An arginine projects from a helix of the target, a TIGR00725 family protein, placing a positive charge beside a largely hydrophobic surface and the edge of a β-strand. The binder is a 92-residue minibinder. All structures and binding outcomes described here are computed predictions, and none has been measured experimentally.

Target sequence: MRMLVAVCGSDADDAHLSSVALAVAERVGRGIAQRGGVLVCGGRGGVMRAACKGAKEMKGVTVGLLPDSKDEANEFVDIPLSTGLGMRRNFLVVSAADAVIAIGGRYRWVCR

Starting binder sequence: KPVLVLREEDLNSIYIYKVVGGRIQPNPLRIRFKADSDDELTQLATNARDAAVDLIAAAKDKKAGDTITIKVKSEDGKKTRTVTLTLEPAPQ

Backbone model:
């Protein structure tokens, strides 16, 4: 059974998003895939998209748990799942994963 | 379950929290990377992020003062080497 690793962080519209966080996210995504893990995230942009991109560079599997619609999924999500939970879907991302990697300054909301 | 936090303002550290019963626990651990040059430090931090899954596994059941090891590639990419990292207590 493959390890599910969640990646959490700022979306594309977040004022706290930085190029540093995006670069870190991409490297983290590559690392998850290289070790045979499955990347799980909220499926949208920003940190989530960068991590998915990194995982796909290493031919990894990416799962997105979208707040409302699969249409929100970034282009690097292999398996988009609509949850209907809005932003409460963040708790499902964390709950589903075996481990969580939070990137940036907003990590406390991820664990609630 | 373990939660690794990578802060963009502290790229030379990784913070490790535990979640128990859906609640984040106090008193996280910190891995602070140290090296003799800025280039070595950057390479170590980068390699550690590539190996975040290995770090999660190695840090299981560890406490402050304990050490963990990870394997990283040499600068020329020809060999892996073992790096020993110390877990320290960290502020919230």

The arginine is target R27. In the starting model, the binder's first helix lies across it, with salt bridges from binder D50 to target R27 and from binder D54 to target R35. The binder's first strand pairs with the target backbone from V100 to G104, and the loop that follows reaches target S18, V20 and Y107. Each mutant is made from the best design so far and compared with it.

## Mutant 1: V53→K

V53→K, within the binder's helix, is predicted to strongly disfavor binding. Binder V53 rests against target I32, whereas the mutant cannot be placed on the target with any confidence. A likely reason is the cost of burying a charged lysine among hydrophobic side chains. The starting design is retained.

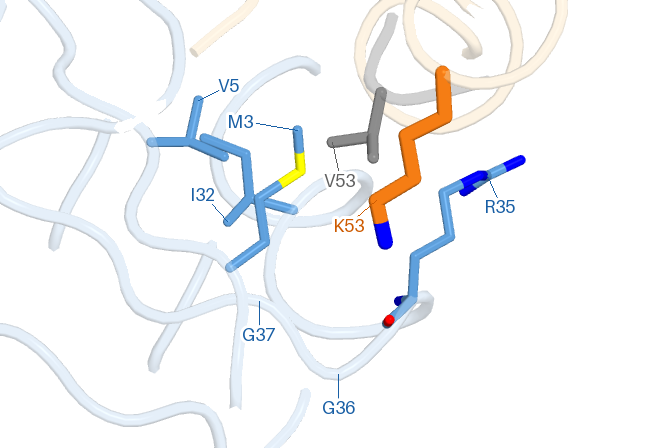
V53→K laid onto the earlier pose, with the old side chain in gray, the new one in orange, and target residues including M3, I32 and R35 in blue. Throughout, dashed lines are the polar contacts of just the one model drawn; some don't hold up in repeat predictions, and the text doesn't count them.

## Mutant 2: A51→W

For A51→W, also in the helix, the prediction is a regression from the best design so far. Alanine and tryptophan both only graze target R35, so the large ring adds no real contact. The hydrogen bond from binder R7 to target Y107 disappears elsewhere, but the contacts offer no clear cause. A51 stays.

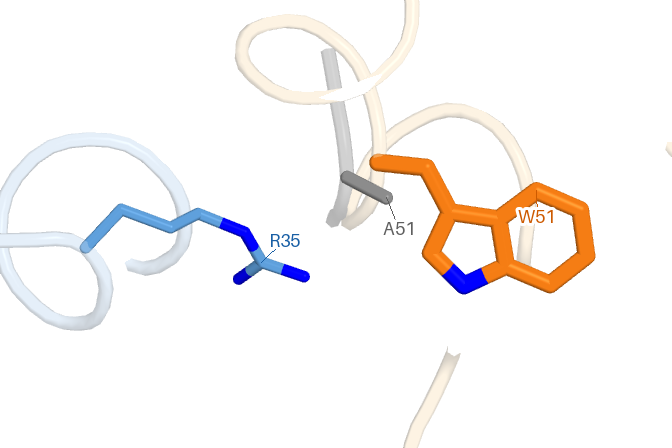
A51→W beside target R35.

## Mutant 3: K1→L/P2→V/E8→F

Given K1→L/P2→V/E8→F, the binder is expected to bind less well. At the start of the strand, binder K1 had hydrogen-bonded to the backbone of target V94, S95 and A97, and binder P2 to that of target V100. Neither replacement keeps a stable contact.

In the loop, binder F8 exchanges target S18 and V20 for V24 and I101, while binder L6 loses target V24 and I103. The ring may compete with L6 as the strand's tip comes loose, although the substitutions cannot be judged separately. None is kept.

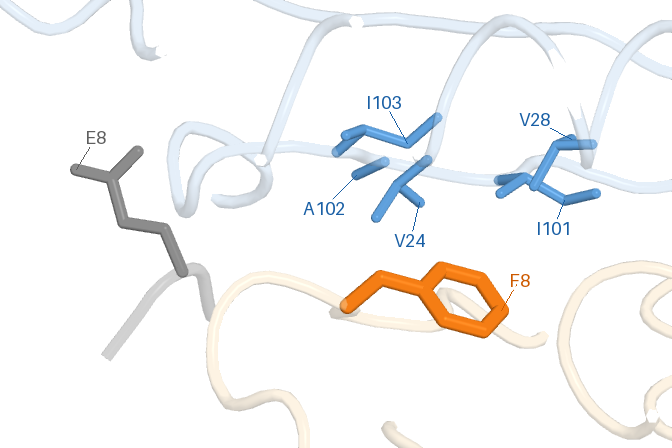
E8→F with the old binder laid onto the new pose, near target V24, V28, I101 and I103.

## Mutant 4: E9→D

The prediction places E9→D above the best design so far. This substitution shortens an acidic loop side chain, and neither version holds a lasting contact with the target, so the contacts leave the gain unexplained. Binder R7 again loses its hydrogen bond to target Y107, which suggests that this bond is dispensable. D9 is carried forward.

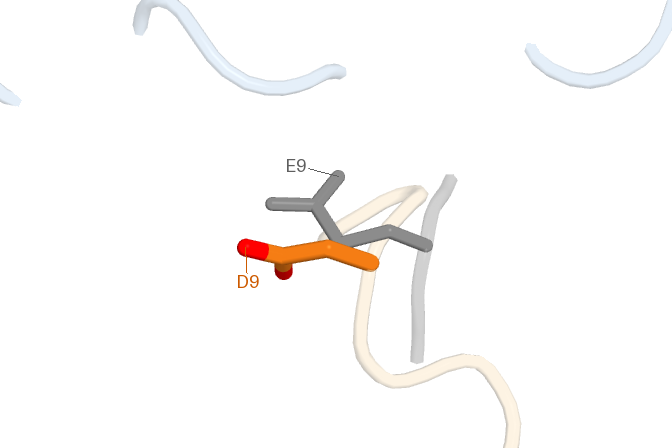
E9→D, with no target residue near enough to be drawn.

## Mutant 5: D50→L

In the binder's helix, D50→L strongly disfavors predicted binding. Leucine still lies against target R27 and preserves the backbone hydrogen bond to target R35, but it cannot form the aspartate's salt bridge with R27. The penalty may come from leaving that arginine without an acidic partner while gaining little in return. The best design so far is unchanged.

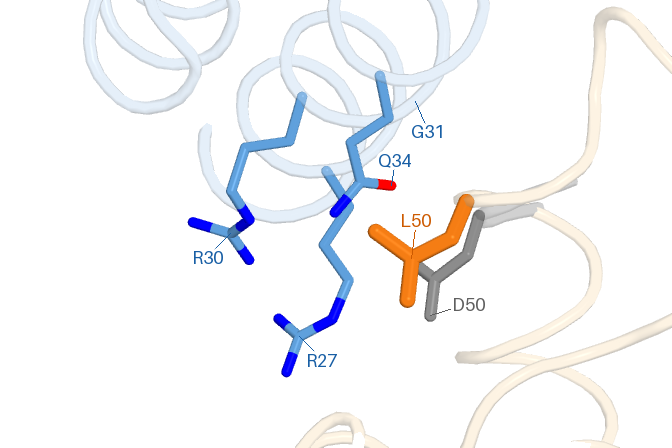
D50→L with target R27, R30, G31 and Q34.

## Mutant 6: L11→I

The loop substitution L11→I is a computed step back from the best design so far. Binder L11 sits against target V20, which isoleucine hardly reaches. Both side chains are hydrophobic and equal in size, so the difference probably lies in shape, as isoleucine branches closer to the backbone. L11 is retained.

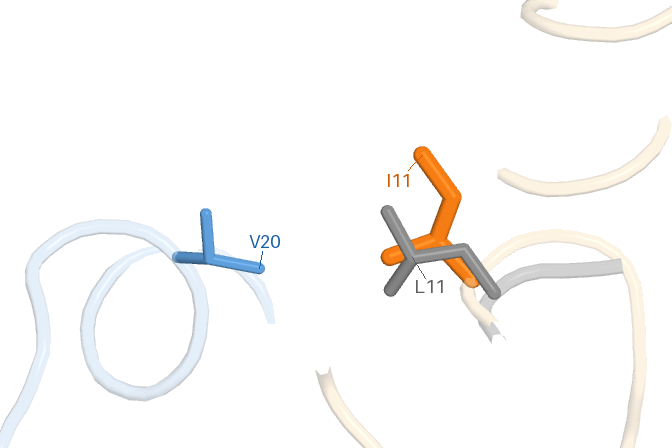
L11→I next to target V20.

## Mutant 7: P2→K/L4→D/L11→I

With P2→K/L4→D/L11→I, the binder is predicted to bind worse. Binder P2 and L4 had paired with the target strand and covered target A99 and I101. The mutant adopts a different pose, in which binder K2 bonds to the backbone of target R112, binder D4 pairs with target V110 and forms a salt bridge with R112, and binder I11 meets target H16. Aspartate plausibly suits the original hydrophobic site poorly, but its effect is not isolated. The set is discarded.

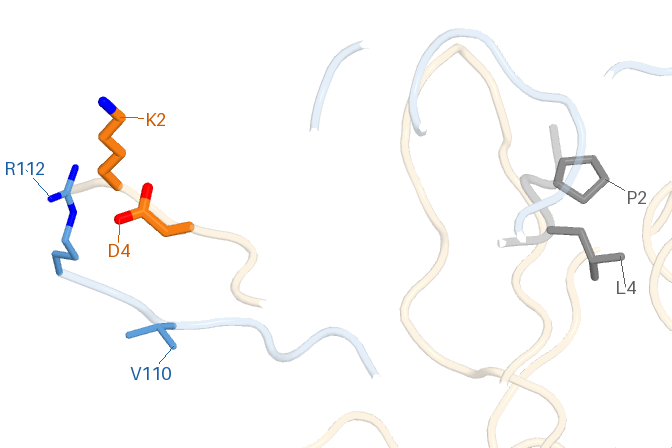
L4→D and P2→K near target V110 and R112, with the old binder laid onto the new pose.

## Mutant 8: V5→A/E8→A/D50→F

Modelling puts V5→A/E8→A/D50→F far below the best design so far. Beforehand, binder V5 only brushes target A102, binder E8 hydrogen-bonds to target S18 and lies against G104, and binder D50 pairs with target R27. The mutant has no reliable placement. Removing both acidic groups may weaken the loop and helix contacts together, though no single substitution can be blamed. None is adopted.

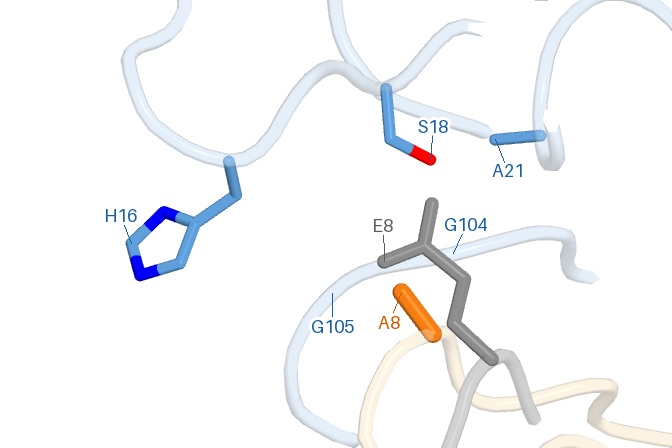
E8→A with target H16, S18, A21, G104 and G105.

## Mutant 9: R7→P

R7→P, just after the binder's first strand, is predicted to favor binding. Arginine makes only glancing contact with target G104, and proline does the same with target G105. Direct contact therefore explains little. Proline restricts the backbone and may hold the loop in a suitable shape where it leaves the strand. P7 is carried forward with D9.

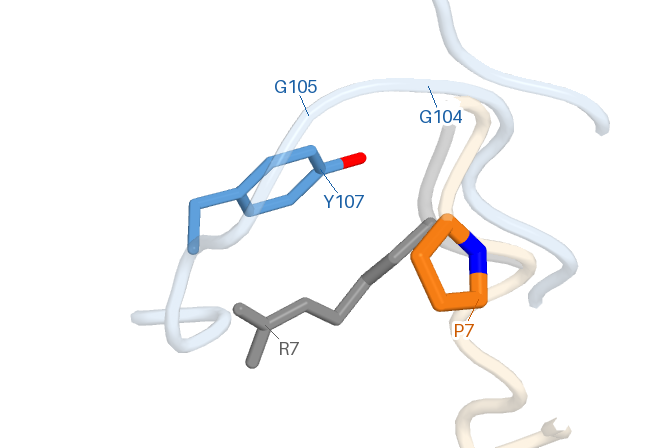
R7→P near target G104, G105 and Y107.

## Mutant 10: P7→Q

P7→Q registers as a large predicted regression from the best design so far. The proline's faint contact with target G105 gives way to an equally faint one with target W109. So large an effect from so marginal a contact is consistent with a role in backbone shape, which flexible glutamine would not fill. P7 remains.

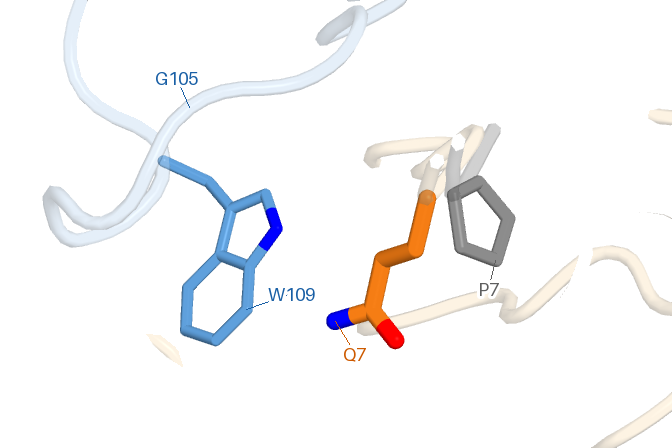
P7→Q with target G105 and W109.

## Mutant 11: P7→H

If the binder receives P7→H, it is expected to bind far worse. Histidine skims target G105 much as proline does, but binder P2, at the other end of the strand, no longer rests on target A99. The loop's geometry may thus affect how the whole strand sits. Proline is again retained.

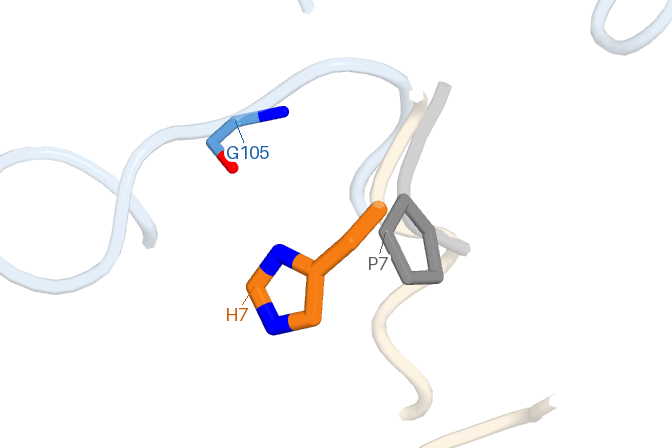
P7→H beside target G105.

## Mutant 12: P91→A

The computed result for P91→A falls far below the best design so far. Binder P91, in a loop near the C-terminus, scarcely touches target R108, and alanine has no persistent target contact. These contacts do not account for the size of the loss. P91 stays.

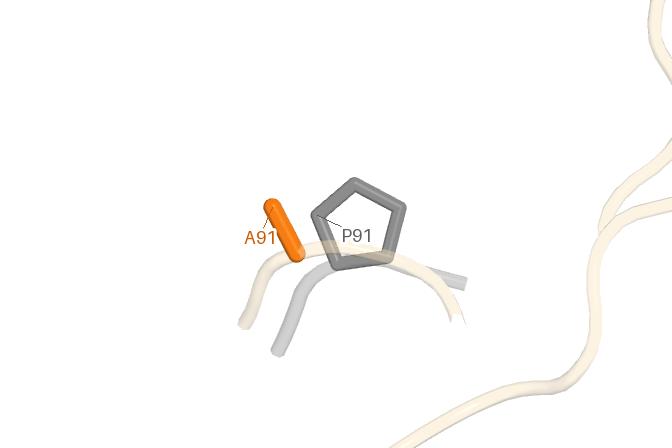
P91→A, with no target residue close enough to appear.

## Mutant 13: K1→Q/R49→L/D50→L

Across the binder's strand and helix, K1→Q/R49→L/D50→L favors predicted binding. Binder Q1 keeps hydrogen bonds to the backbone of target V94 and A97, though not S95. Binder position 49 moves from target V24 to V28 and I101, while binder L50 settles against target V28, G31 and R35.

The salt bridge from position 50 is gone, but binder D39 now supplies one to target R27. Binder D38 also gains target V20, while binder L6, E8 and V53 lose their respective contacts with target I101, S18 and I32. D50→L alone was strongly unfavorable, so context appears to matter: here the leucines cover a hydrophobic patch together and R27 still has a partner. All three substitutions are carried forward.

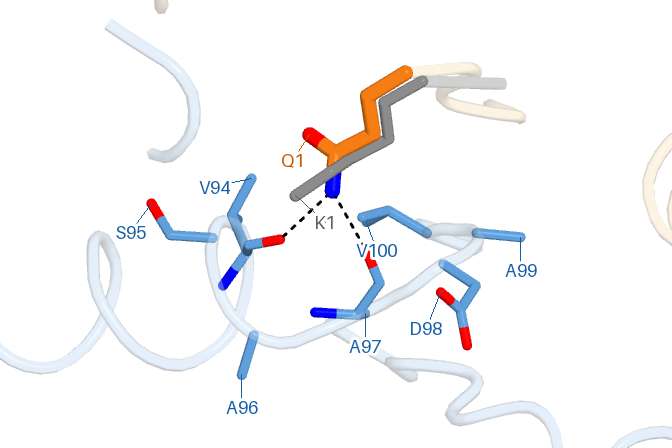
K1→Q alongside target residues V94 through V100.

## Mutant 14: Q1→K

The reversion Q1→K brings essentially no predicted change from the best design so far. Lysine restores the hydrogen bond to the backbone of target S95, while binder A57 loses contact with target M3. Either hydrogen-bond donor seems to serve at position 1, which points to R49→L/D50→L as the source of the preceding gain. Q1 is kept.

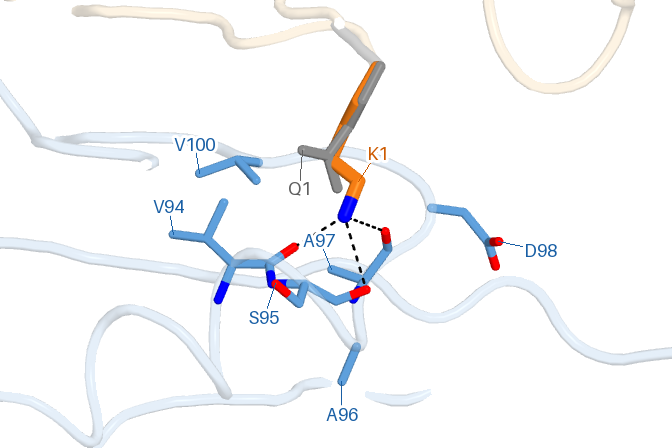
Q1→K with target residues including V94, S95 and A97.

## Mutant 15: Q1→K/P7→L/A45→N

A binder carrying Q1→K/P7→L/A45→N is expected to bind much less well. Binder position 1 loses its hold on the target backbone, and binder V5 takes over the pairing with target V100 and A102 previously made by binder L4. Binder L7 bonds to target A102 and leans on I103, while binder N45 in the helix presses more fully on target V24 than alanine did.

The strand appears to have slipped out of register. Since Q1→K alone is neutral, losing the proline is a plausible cause, although A45→N may contribute. The set is dropped.

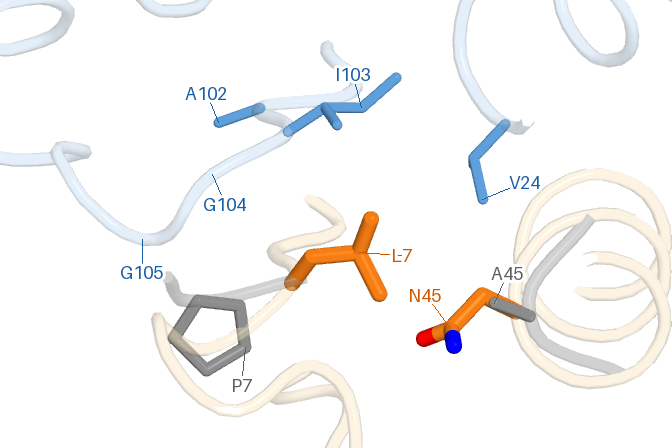
P7→L and A45→N with target V24 and A102 through G105.

## Mutant 16: Q1→M/P7→R/L49→R

Prediction ranks Q1→M/P7→R/L49→R far beneath the best design so far. Binder M1 touches target V100, but its side chain cannot donate glutamine's hydrogen bonds. Binder R7 has no stable contact, and binder R49 returns from target V28 and I101 to V24. The pose shifts, separating binder D38 and L41 from target V20 and binder D39 from target R27. As in mutant 5, L50 is present without L49 or that salt bridge, which may explain part of the loss. Nothing is carried forward.

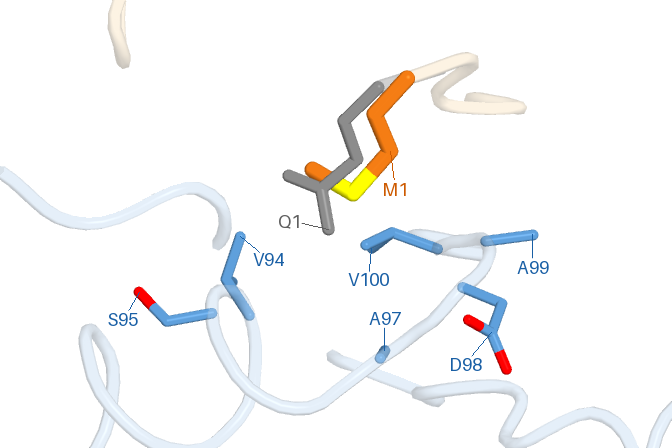
Q1→M near target V94, S95, A97 and V100.

## Mutant 17: V3→A/L4→E/L41→F

V3→A/L4→E/L41→F, spanning strand and helix, is computed to strongly disfavor binding. The original binder residues rest on target V100, I101 and V20, respectively. In the mutant's different pose, binder A3 only grazes target W109, binder E4 engages target H16 and forms a salt bridge with R112, and binder F41 has no lasting contact. As in mutant 7, an acid at position 4 accompanies a move toward target R112, though neither mutant isolates it. The best design so far stands.

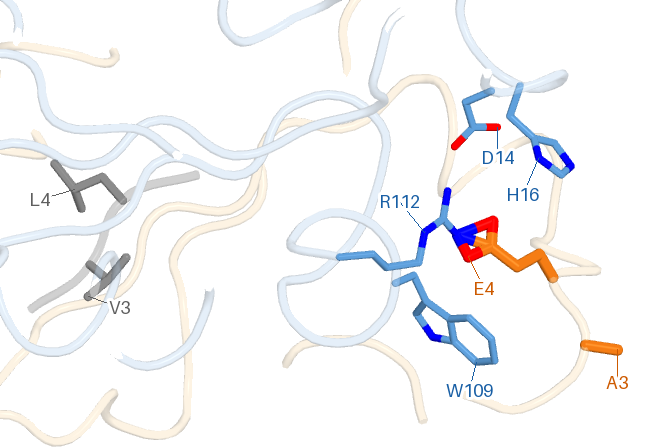
L4→E and V3→A with the old binder laid onto the new pose, near target D14, H16, W109 and R112.

## Mutant 18: L41→I

The helix substitution L41→I is a predicted regression from the best design so far. Leucine contacts target V20, whereas isoleucine lies against target A23, V24 and R27 in a shifted pose. Binder D39 loses its salt bridge with target R27, and binder I24 leaves target C111. The β-branched side chain may reseat the helix at the expense of these contacts. L41 is retained.

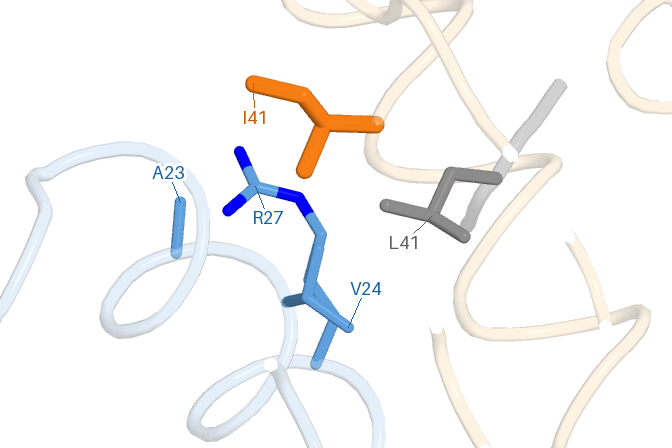
L41→I beside target A23, V24 and R27, with the old binder laid onto the new pose.

## The final design

The overall best design is mutant 13, which carries K1→Q/R7→P/E9→D/R49→L/D50→L relative to the start. Its predicted binding is far better than that of the starting design, and its interface is modelled with confidence.

Final binder sequence: QPVLVLPEDDLNSIYIYKVVGGRIQPNPLRIRFKADSDDELTQLATNALLAAVDLIAAAKDKKAGDTITIKVKSEDGKKTRTVTLTLEPAPQ

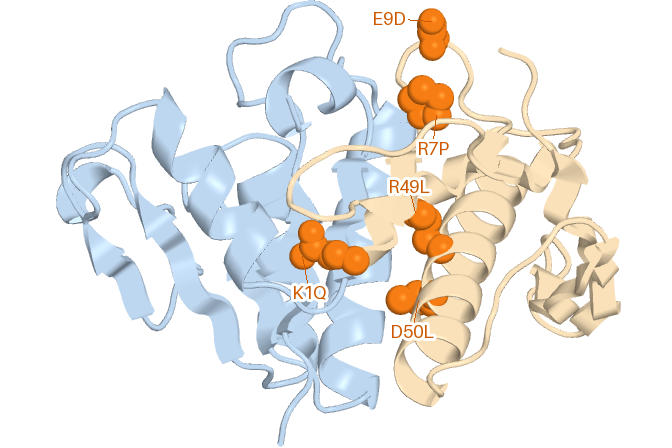
The whole final complex, with the target in pale blue, the binder in pale orange, and side chains that differ from the start as orange spheres.

## What this target wants from a binder

The predictions favor a binder strand whose backbone, at positions 2, 4 and 6, pairs with target V100, A102 and G104. Hydrophobic side chains at binder positions 3 to 6 cover target V100, I101, I103, Y107 and V24. Binder position 1 suits a hydrogen-bond donor, either glutamine or lysine. Proline at positions 7 and 91 and aspartate at 9 are preferred despite making little direct contact.

Along the binder's helix, the predictions favor leucines together at 49 and 50 over target V28, with nonpolar V53, I56 and A57 near target M3. Acidic residues flank this patch, binder D39 pairing with target R27 and binder D54 with target R35. Leucine is preferred to isoleucine at binder positions 11 and 41, both facing target V20.

The changes to avoid, on these predictions, are lysine at binder position 53, tryptophan at 51, replacement of P7 or P91 and, on the evidence of combined substitutions only, an acid at 4 or a nonpolar residue at 1. Removing the acidic partner of target R27 is favored only where another takes its place.